# Editing an antibody Fv against a bacterial toxin-antitoxin system protein

The starting design is an antibody Fv whose heavy and light chains both rest against a toxin-antitoxin system protein from the bacterial candidate phyla.

Target sequence: MNKDFDNWNEDKKRLHDRVSIPFSNTREVWWCSLGINIGVEIDGKNENYERPVLILKVFNKEMLWVVPLTSKPKSNKFYFKILYGEGNESYVILSQSRILSAKRLIRKIDRLPEETFKKIIIKFKNQL

Starting design: VH: DVQLQESGPSLVKPSQTLSLTCSVTGDSIRYYHRSWIRKFPGNRLEYMGFVSYEGDTHYNPSLKSRISITRDTSKNQYYLDLNSVTTEDTATYYCANGLGYYWGQGTLVTVSA VL: DIVLTQSPATLSVTPGNSVSLSCRASQSVDDYFHWYQQKSHESPRLLIKYASERFSGIPSRFSGSGSGTDFTLSINSVETEDFGMYFCQQHESTTYTFGGGTKLEIK

A model of the two together, with the target as the first chain:
């Protein structure tokens, strides 16, 4: 209900001015400054407003198509269960894809196997 | 290399609270699920629960009224509190990543009068 | 809770022979299923994830098969270092459970 929009706005300005941009690839899972968003749009957590995302596509060095992850269990067609990193059971939120700047990337955790990623892409396309 | 190390008392009296610490080196605990798993005499394993990378907790229903798992990301430690112990809580306690990809060395806790 | 039943409870084998260990789930767990090994005085280690995928550094003599409710861990040409306890685990439900274990011992 009460969201920390003002502090996120200050971090957004800092991220915009960031000079160093990490390299990233398709199928990678990254912690990302997802920020504070509106209503049911998923937010980042903690003082860095961060959440893991899966990179669906790299359009260019700075422009990424991502889907966020949640650790909360869900069992409907908009979610896909994965394991990544060191045994983190998580759910890809297929219904909340976004285009994000690579300036939001904080830390790479893993790269999903090609087989798992193909299943996610099939489910993602089927959202239409 | 990430390493996990359990610490805490080896002997606890019935009705008291069992408190253990997992100290993690080599990486930050904030990015991974942090779990406790115990092994009873007779080789039965029980997944006790975890604190998620989002800070949410998930507990085995058999322990839900007695268990608390917390973390302190500034110390890179996470904790197990198990209330109202009985002799049936005598076990080797392990801290672990997620489902059990990496395990600490384990600490034997005996509950006896 | 999903109950995992491991059989046999104890399996005696002469080194060099092959063995299979069974784990049966009380309901389908698809391939959300893992195998662990624990040698004496050591912590458990992950052997097989997703029913059939060897974890990093696990020798090729270990293999897993099955899906749904019936799972098998096979050890081809058992070595003396393989003796110990073997556990299965499922994470299809949000209450993760282990099997009761199979002790692999020298015949």
């Amino acid at each position: 209900m009460n969201k920390d929009f003002d502090n996120w706005n200050e971090d957004k300005k800092r991220l915009h001015d960031r000079v160093s941009i990490p390299f990233s690839n398709t199928r990678e899972v990254w912690w990302c400054s997802l920020g504070i968003n509106i209503g049911v749009e998923i937010d980042g957590k903690n003082e860095n407003y961060e959440r893991p995302v899966l990179i669906l596509k790299v359009f260019n060095k700075e422009m990424l198509w991502v889907v966020p992850l949640t650790s909360k269990p869900k069992s409907n067609k908009f979610y896909f269960k994965i394991l990544y990193g060191e045994g983190n059971e998580s759910y890809v939120i297929l219904s909340q894809s976004r285009i994000l700047s690579a300036k939001r990337l904080i830390r790479k955790i893993d790269r999903l196997p090609e087989e798992t990623f193909k299943k996610i892409i099939i489910k993602f396309k089927n959202q239409l | 290399d990430v390493q996990l190390q359990e610490s805490g008392p080896s002997l606890v009296k019935p009705s008291q609270t069992l408190s253990l610490t997992c100290s993690v080196t080599g990486d930050s605990i904030r990015y991974y699920h942090r779990s406790w798993i115990r092994k009873f005499p007779g080789n039965r394993l029980e997944y006790m629960g975890f604190v998620s990378y989002e800070g949410d907790t998930h507990y085995n229903p058999s322990l839900k009224s007695r268990i608390s798992i917390t973390r302190d990301t500034s110390k890179n430690q996470y904790y197990l509190d198990l209330n109202s112990v009985t002799t049936e809580d005598t076990a080797t306690y392990y801290c672990a990543n997620g489902l059990g990809y990496y395990w600490g060395q384990g600490t034997l806790v005996t509950v006896s009068a | 809770d999903i109950v995992l039943t491991q059989s046999p409870a104890t399996l005696s084998v002469t080194p060099g022979n092959s063995v299979s260990l069974s784990c049966r789930a009380s309901q389908s767990v698809d391939d959300y299923f893992h195998w662990y090994q624990q040698k004496s005085h050591e912590s458990p280690r992950l052997l097989i994830k997703y029913a059939s995928e060897r974890f990093s550094g696990i020798p090729s003599r270990f293999s897993g098969s099955g899906s749904g409710t019936d799972f098998t861990l096979s050890i081809n040409s058992v070595e003396t270092e393989d003796f110990g306890m073997y556990f299965c685990q499922q994470h299809e439900s949000t209450t993760y459970t282990f099997g009761g274990g199979t002790k692999l011992e020298i015949k």

Numbering runs sequentially along each chain. Binder residues are labelled heavy or light, and all others belong to the target. Every structure and binding outcome here is a computational estimate, and none has been measured.

Heavy CDR-H1 lies against target W31, N88, R107 and I109, while CDR-H2 meets R51, S71 and K72. CDR-H3 covers L83 and the loop residues E86 and G87, and the light chain gathers around K81, L83 and E89. Each design is compared with the parent sequence, meaning the best one so far.

## Heavy G98→Y

The design with heavy G98→Y is predicted to fall far short of the parent sequence. The glycine, in CDR-H3, only grazes target E86 and G87. With tyrosine there, the complex cannot be modelled reliably, so there are no new contacts to read. The ring may be too bulky, or the loop may need glycine's flexibility.

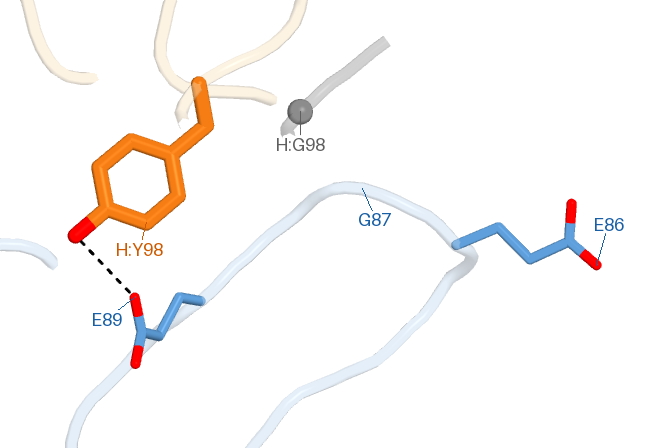
Heavy G98→Y near target E86, G87 and E89, with the old side chain in gray, the new one in orange and target residues in blue. Only one of the repeated predictions is pictured each time, with dashes for its possible hydrogen bonds; only those that persist from model to model count as bonds in the text.

## Heavy E54→K

Heavy E54→K brings a steep decline in predicted affinity. This CDR-H2 glutamate forms a salt bridge with target R51 and hydrogen-bonds to the side chain and backbone of S71. The lysine version yields no trustworthy binding arrangement, probably because it puts a positive charge beside R51, K45 and K72.

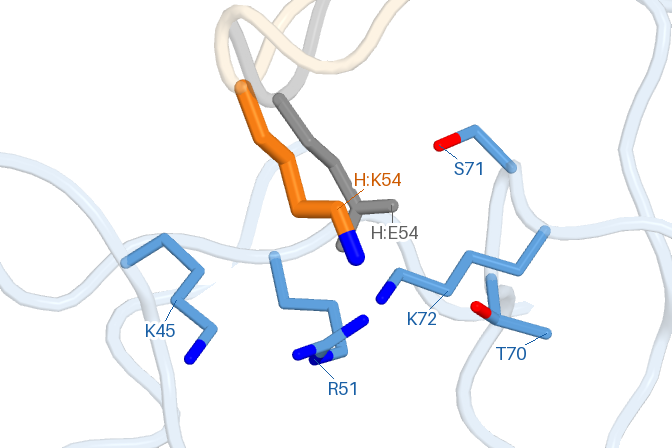
Heavy E54→K with target K45, R51, T70, S71 and K72.

## Light Y32→W

Consider light Y32→W, which helps predicted binding. Both rings lie against target K81 from CDR-L1, but tryptophan's broader face plausibly covers more of the lysine's hydrocarbon stem. Elsewhere, heavy Y53 settles against S90, and heavy D56 switches its salt bridge from K72 to K45. This design becomes the parent sequence.

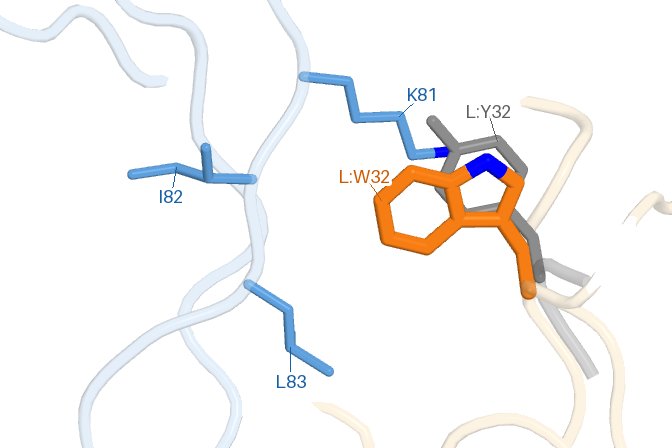
Light Y32→W beside target K81, I82 and L83.

## Heavy Y53→F

I read heavy Y53→F as roughly neutral for predicted binding. The CDR-H2 tyrosine nestles among target W31, P52, S71, Y84, N88 and S90, hydrogen-bonding to S90. Phenylalanine gives up that bond and touches W31, P52, T70 and S71, which suggests the ring matters more than its hydroxyl. The parent sequence keeps tyrosine.

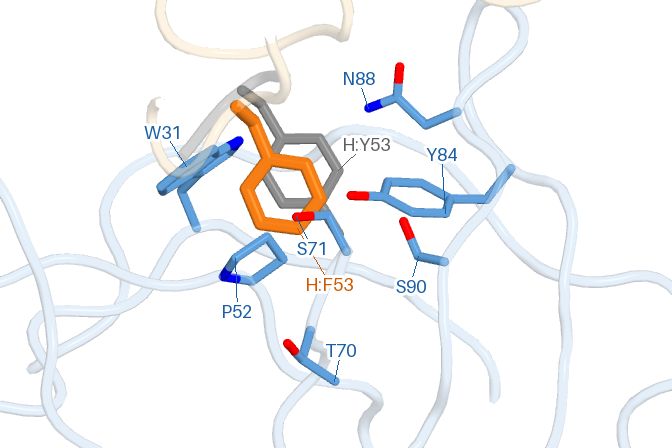
Heavy Y53→F among target W31, P52, T70, S71, Y84, N88 and S90.

## Light W32→E

With light W32→E, the binder is expected to hold the target less tightly than the parent sequence does. Glutamate trades ring packing for a salt bridge with target K81, but also sits near the like charge of E89, and light H91 loses contact with L83. The charge pair apparently cannot repay those costs, so tryptophan stays.

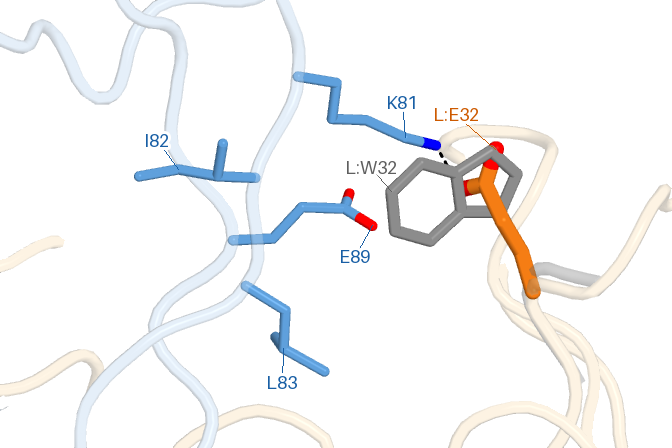
Light W32→E near target K81, I82, L83 and E89.

## Heavy Y102→L / light Y96→H

Heavy Y102→L / light Y96→H is expected to leave affinity about where it was. In CDR-H3, leucine gives up the tyrosine's contact with target E86. In CDR-L3, histidine packs less against E89 but preserves the hydrogen bond to it. Neither tyrosine seems indispensable, although the two effects could offset each other. Neither edit is kept.

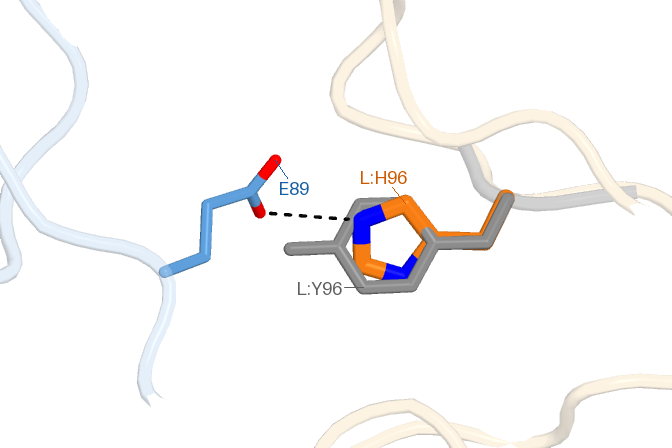
Light Y96→H beside target E89.

## Heavy H33→E / light Y96→F

The pair heavy H33→E / light Y96→F is predicted to perform far below the parent sequence. The new CDR-H1 glutamate retains histidine's hydrogen bonds with target N88 and the E89 backbone, but presses an acid against acidic E89. Phenylalanine cannot hydrogen-bond to E89 and hardly reaches it, and light H91 also loses its bond there. Either edit could be responsible, and both are dropped.

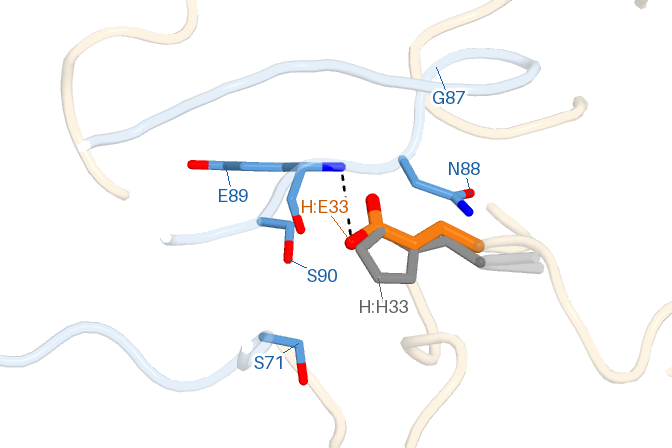
Heavy H33→E with target S71, G87, N88, E89 and S90.

## Heavy Y102→I

For heavy Y102→I, predicted affinity shows no real departure from the parent sequence. Isoleucine rests against target E86, as tyrosine does. Taken with the leucine design, this suggests the position needs no aromatic ring. The edit is not carried forward.

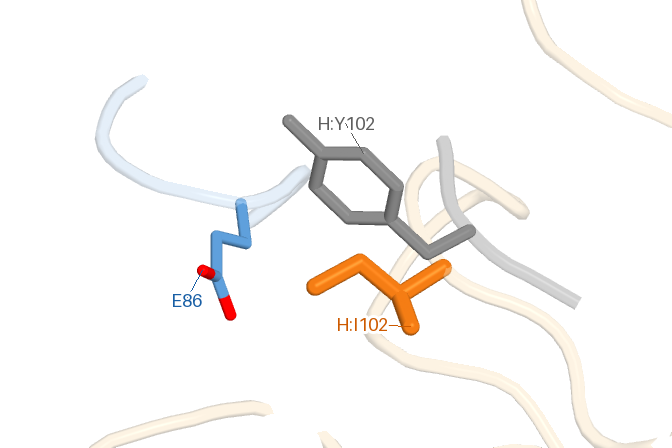
Heavy Y102→I beside target E86.

## Light W32→M

Now take light W32→M, which hurts predicted binding. Methionine still lies against target K81, so the contacts alone do not explain the loss. A thin, flexible chain probably covers the lysine less well than a broad, rigid ring. The parent sequence stands.

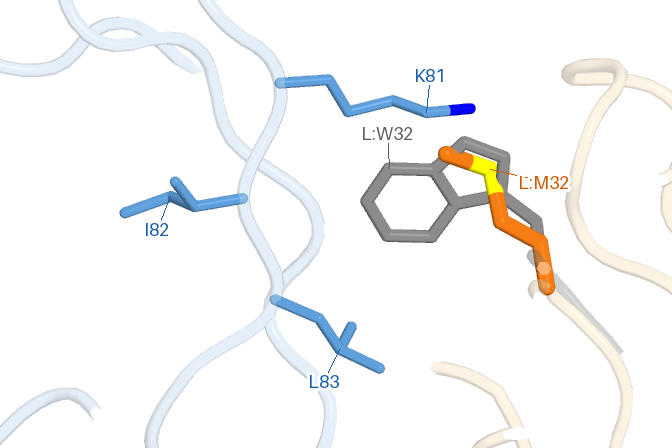
Light W32→M beside target K81, I82 and L83.

## Light W32→Q

By my reading, light W32→Q is a loss for predicted binding. Glutamine keeps touching target K81 and adds a hydrogen bond to it. As with glutamate, a polar interaction seems a poor exchange for tryptophan's surface, and the edit is dropped.

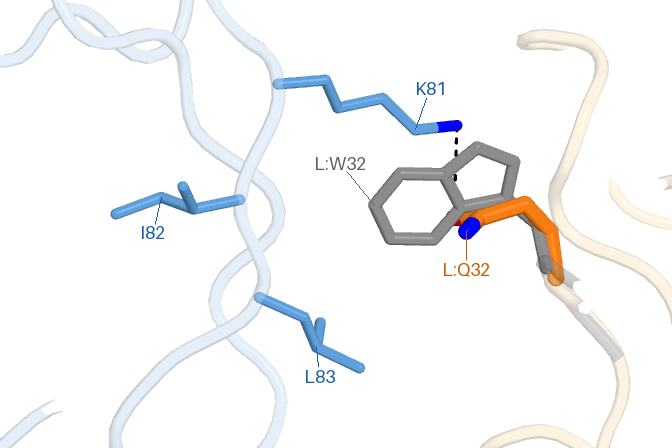
Light W32→Q beside target K81, I82 and L83.

## Heavy H33→S

The binder carrying heavy H33→S is predicted to bind more weakly than the parent sequence. Serine keeps the main-chain hydrogen bond to target N88, but loses histidine's packing there and its bond to the E89 backbone. Light H91 also lets go of E89. Serine is probably too short to serve this strand, so histidine stays.

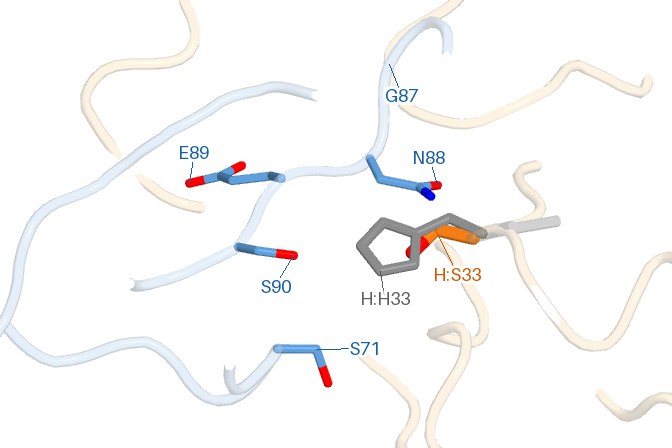
Heavy H33→S with target S71, G87, N88, E89 and S90.

## Heavy G98→F

Heavy G98→F is expected to lower affinity. Where glycine only brushes the target, phenylalanine lies against G87, N88 and E89. However, heavy H33 stops packing against N88, heavy Y53 leaves Y84 and heavy Y31 leaves I109. Together with the tyrosine result, this suggests that a ring here disturbs the surrounding fit. Glycine remains.

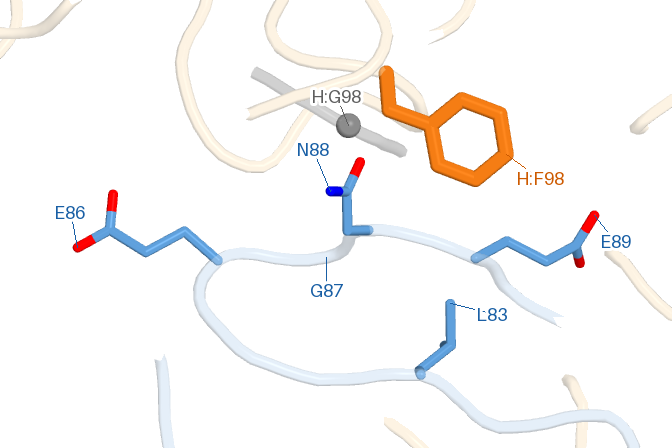
Heavy G98→F near target L83, E86, G87, N88 and E89.

## Heavy H33→N / light Y50→F

The combination heavy H33→N / light Y50→F is predicted to outperform the parent sequence. Asparagine packs less against target N88 but preserves the hydrogen bonds to N88 and the E89 backbone, with more reach than serine and without glutamate's charge. In CDR-L2, phenylalanine stays against L83 while giving up tyrosine's bond to its backbone.

Heavy Y53 also gains hydrogen bonds to the T70 and S71 backbone, so the benefit may be indirect. Neither edit can be credited alone, and both enter the parent sequence.

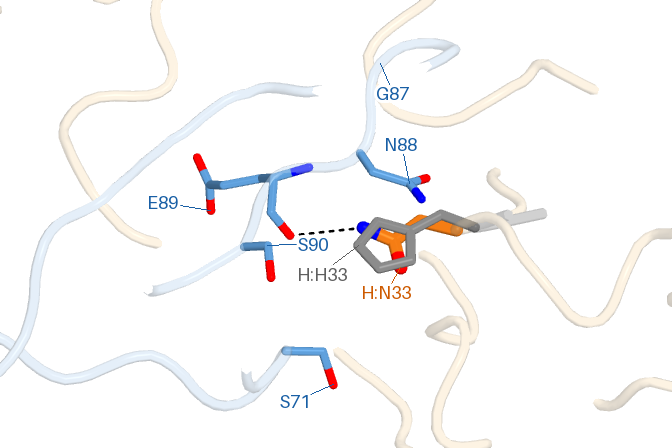
Heavy H33→N with target S71, G87, N88, E89 and S90.

## Light W32→Q revisited

In this new background, light W32→Q brings a decline in predicted affinity. Tryptophan now touches target K81 and I82, whereas glutamine makes no lasting contact, and light H91 loses its hydrogen bond to E89. The preference for the large ring holds in both backgrounds, and tryptophan stays.

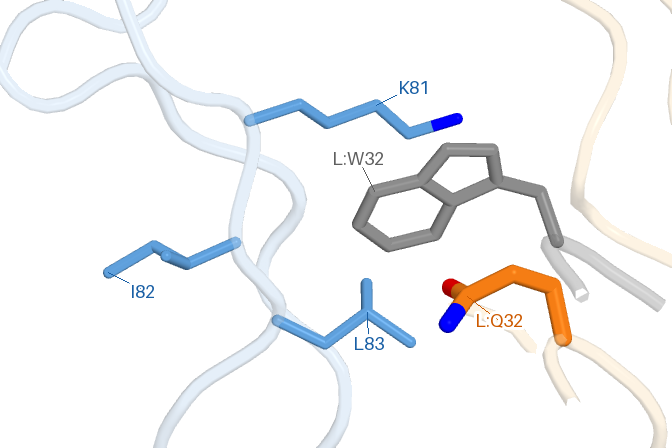
Light W32→Q in the updated parent sequence, near target K81, I82 and L83.

## Heavy D27→W / heavy Y31→T

Next is heavy D27→W / heavy Y31→T, which badly hurts predicted binding. Tryptophan removes an unfavorable approach to target E86, but sacrifices aspartate's salt bridge with R107 and finds no stable partner. Threonine loses tyrosine's packing against W31, R107 and I109 and its main-chain bond to N88, which it now only skims. CDR-H1 seems to lose much of its grip, though the edits' shares cannot be separated. Both are discarded.

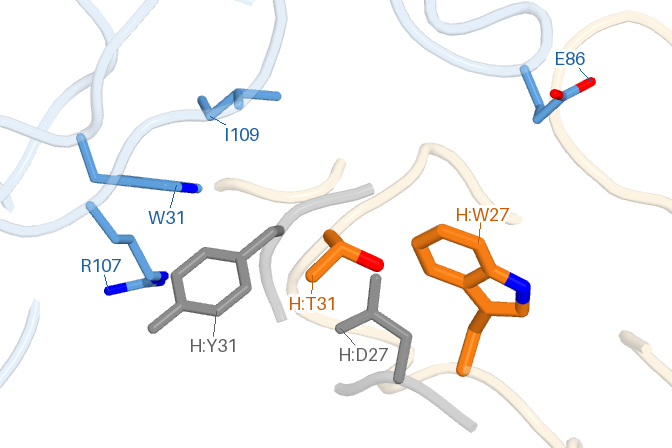
Heavy D27→W / heavy Y31→T with target W31, E86, R107 and I109.

## Light W32→F / light H91→Y

I take light W32→F / light H91→Y to be a large loss for predicted binding. Phenylalanine keeps contact with target K81 but not I82. In CDR-L3, tyrosine retains the main-chain bond to K81 and the packing against L83, yet lacks histidine's hydrogen bond to E89. The smaller ring, the missing bond or both may be at fault, and the parent sequence is unchanged.

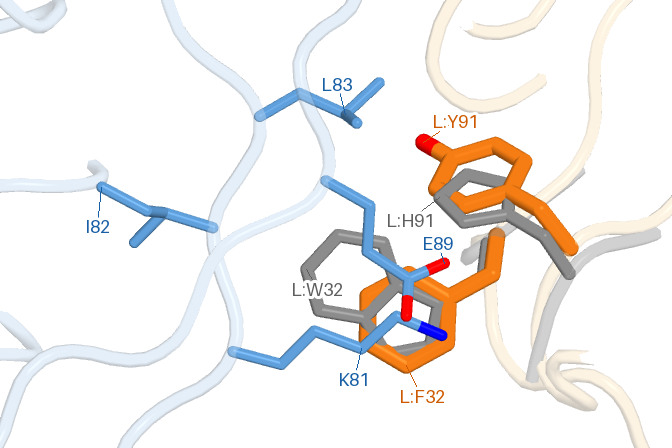
Light W32→F / light H91→Y with target K81, I82, L83 and E89.

## Heavy H58→N

With heavy H58→N, the binder is expected to hold the target more tightly than the parent sequence does. The CDR-H2 histidine leans on target P73, while asparagine has no persistent contact with the target. The contacts do not explain the gain, and the edit is kept.

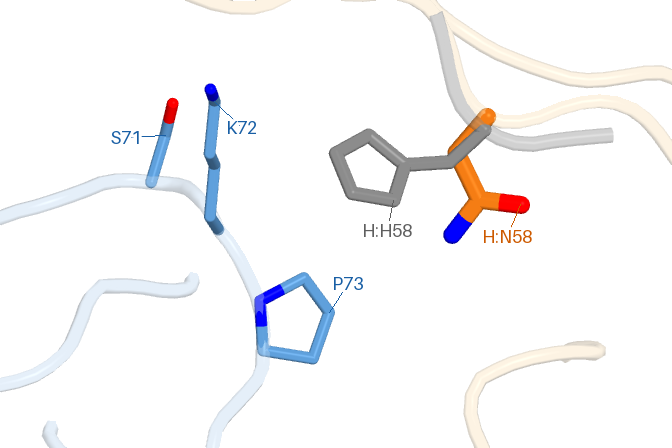
Heavy H58→N near target S71, K72 and P73.

## The resulting design

The best design carries heavy H33→N / heavy H58→N / light Y32→W / light Y50→F. It is predicted to bind far better than the starting design, and its interface is modelled with confidence.

Final sequence: VH: DVQLQESGPSLVKPSQTLSLTCSVTGDSIRYYNRSWIRKFPGNRLEYMGFVSYEGDTNYNPSLKSRISITRDTSKNQYYLDLNSVTTEDTATYYCANGLGYYWGQGTLVTVSA VL: DIVLTQSPATLSVTPGNSVSLSCRASQSVDDWFHWYQQKSHESPRLLIKFASERFSGIPSRFSGSGSGTDFTLSINSVETEDFGMYFCQQHESTTYTFGGGTKLEIK

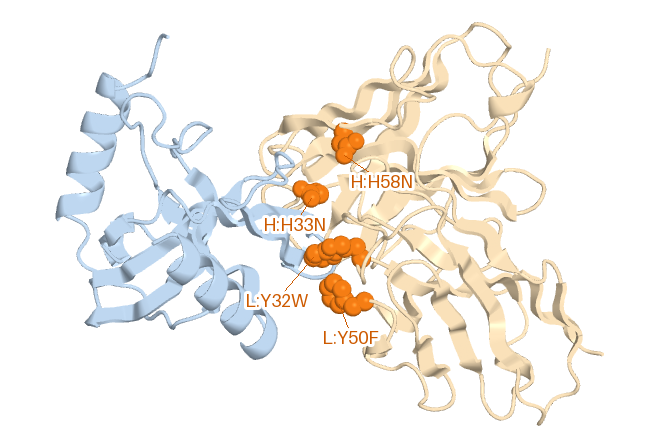
The whole final complex, with the target in pale blue, the binder in pale orange and side chains that differ from the start as orange spheres.

## What this target wants from a binder

The predictions favor a broad aromatic face against target K81. Tryptophan at light 32 does better than tyrosine, methionine, glutamine or glutamate, even when the replacement adds a polar bond. They also favor a ring at heavy 53, beside W31 and P52, where the hydroxyl is optional. Heavy E54 suits the basic patch around R51, and heavy D27 and Y31 are best retained against R107 and its neighbors, though they were only changed together.

Around target E89, the modelled preference is for hydrogen-bond donors without negative charge: asparagine or histidine at heavy 33, histidine at light 91, and tyrosine or histidine at light 96. Every design that loses the bond from light 91 to E89 fares worse. Asparagine at heavy 33 is supported only alongside phenylalanine at light 50, which covers L83. Heavy 102 tolerates aliphatic replacements, and heavy 58 favors asparagine over histidine for reasons that remain unclear.

The predictions argue against a positive charge at heavy 54, acids close to E89, a side chain as short as serine at heavy 33, and aromatic rings in place of heavy G98.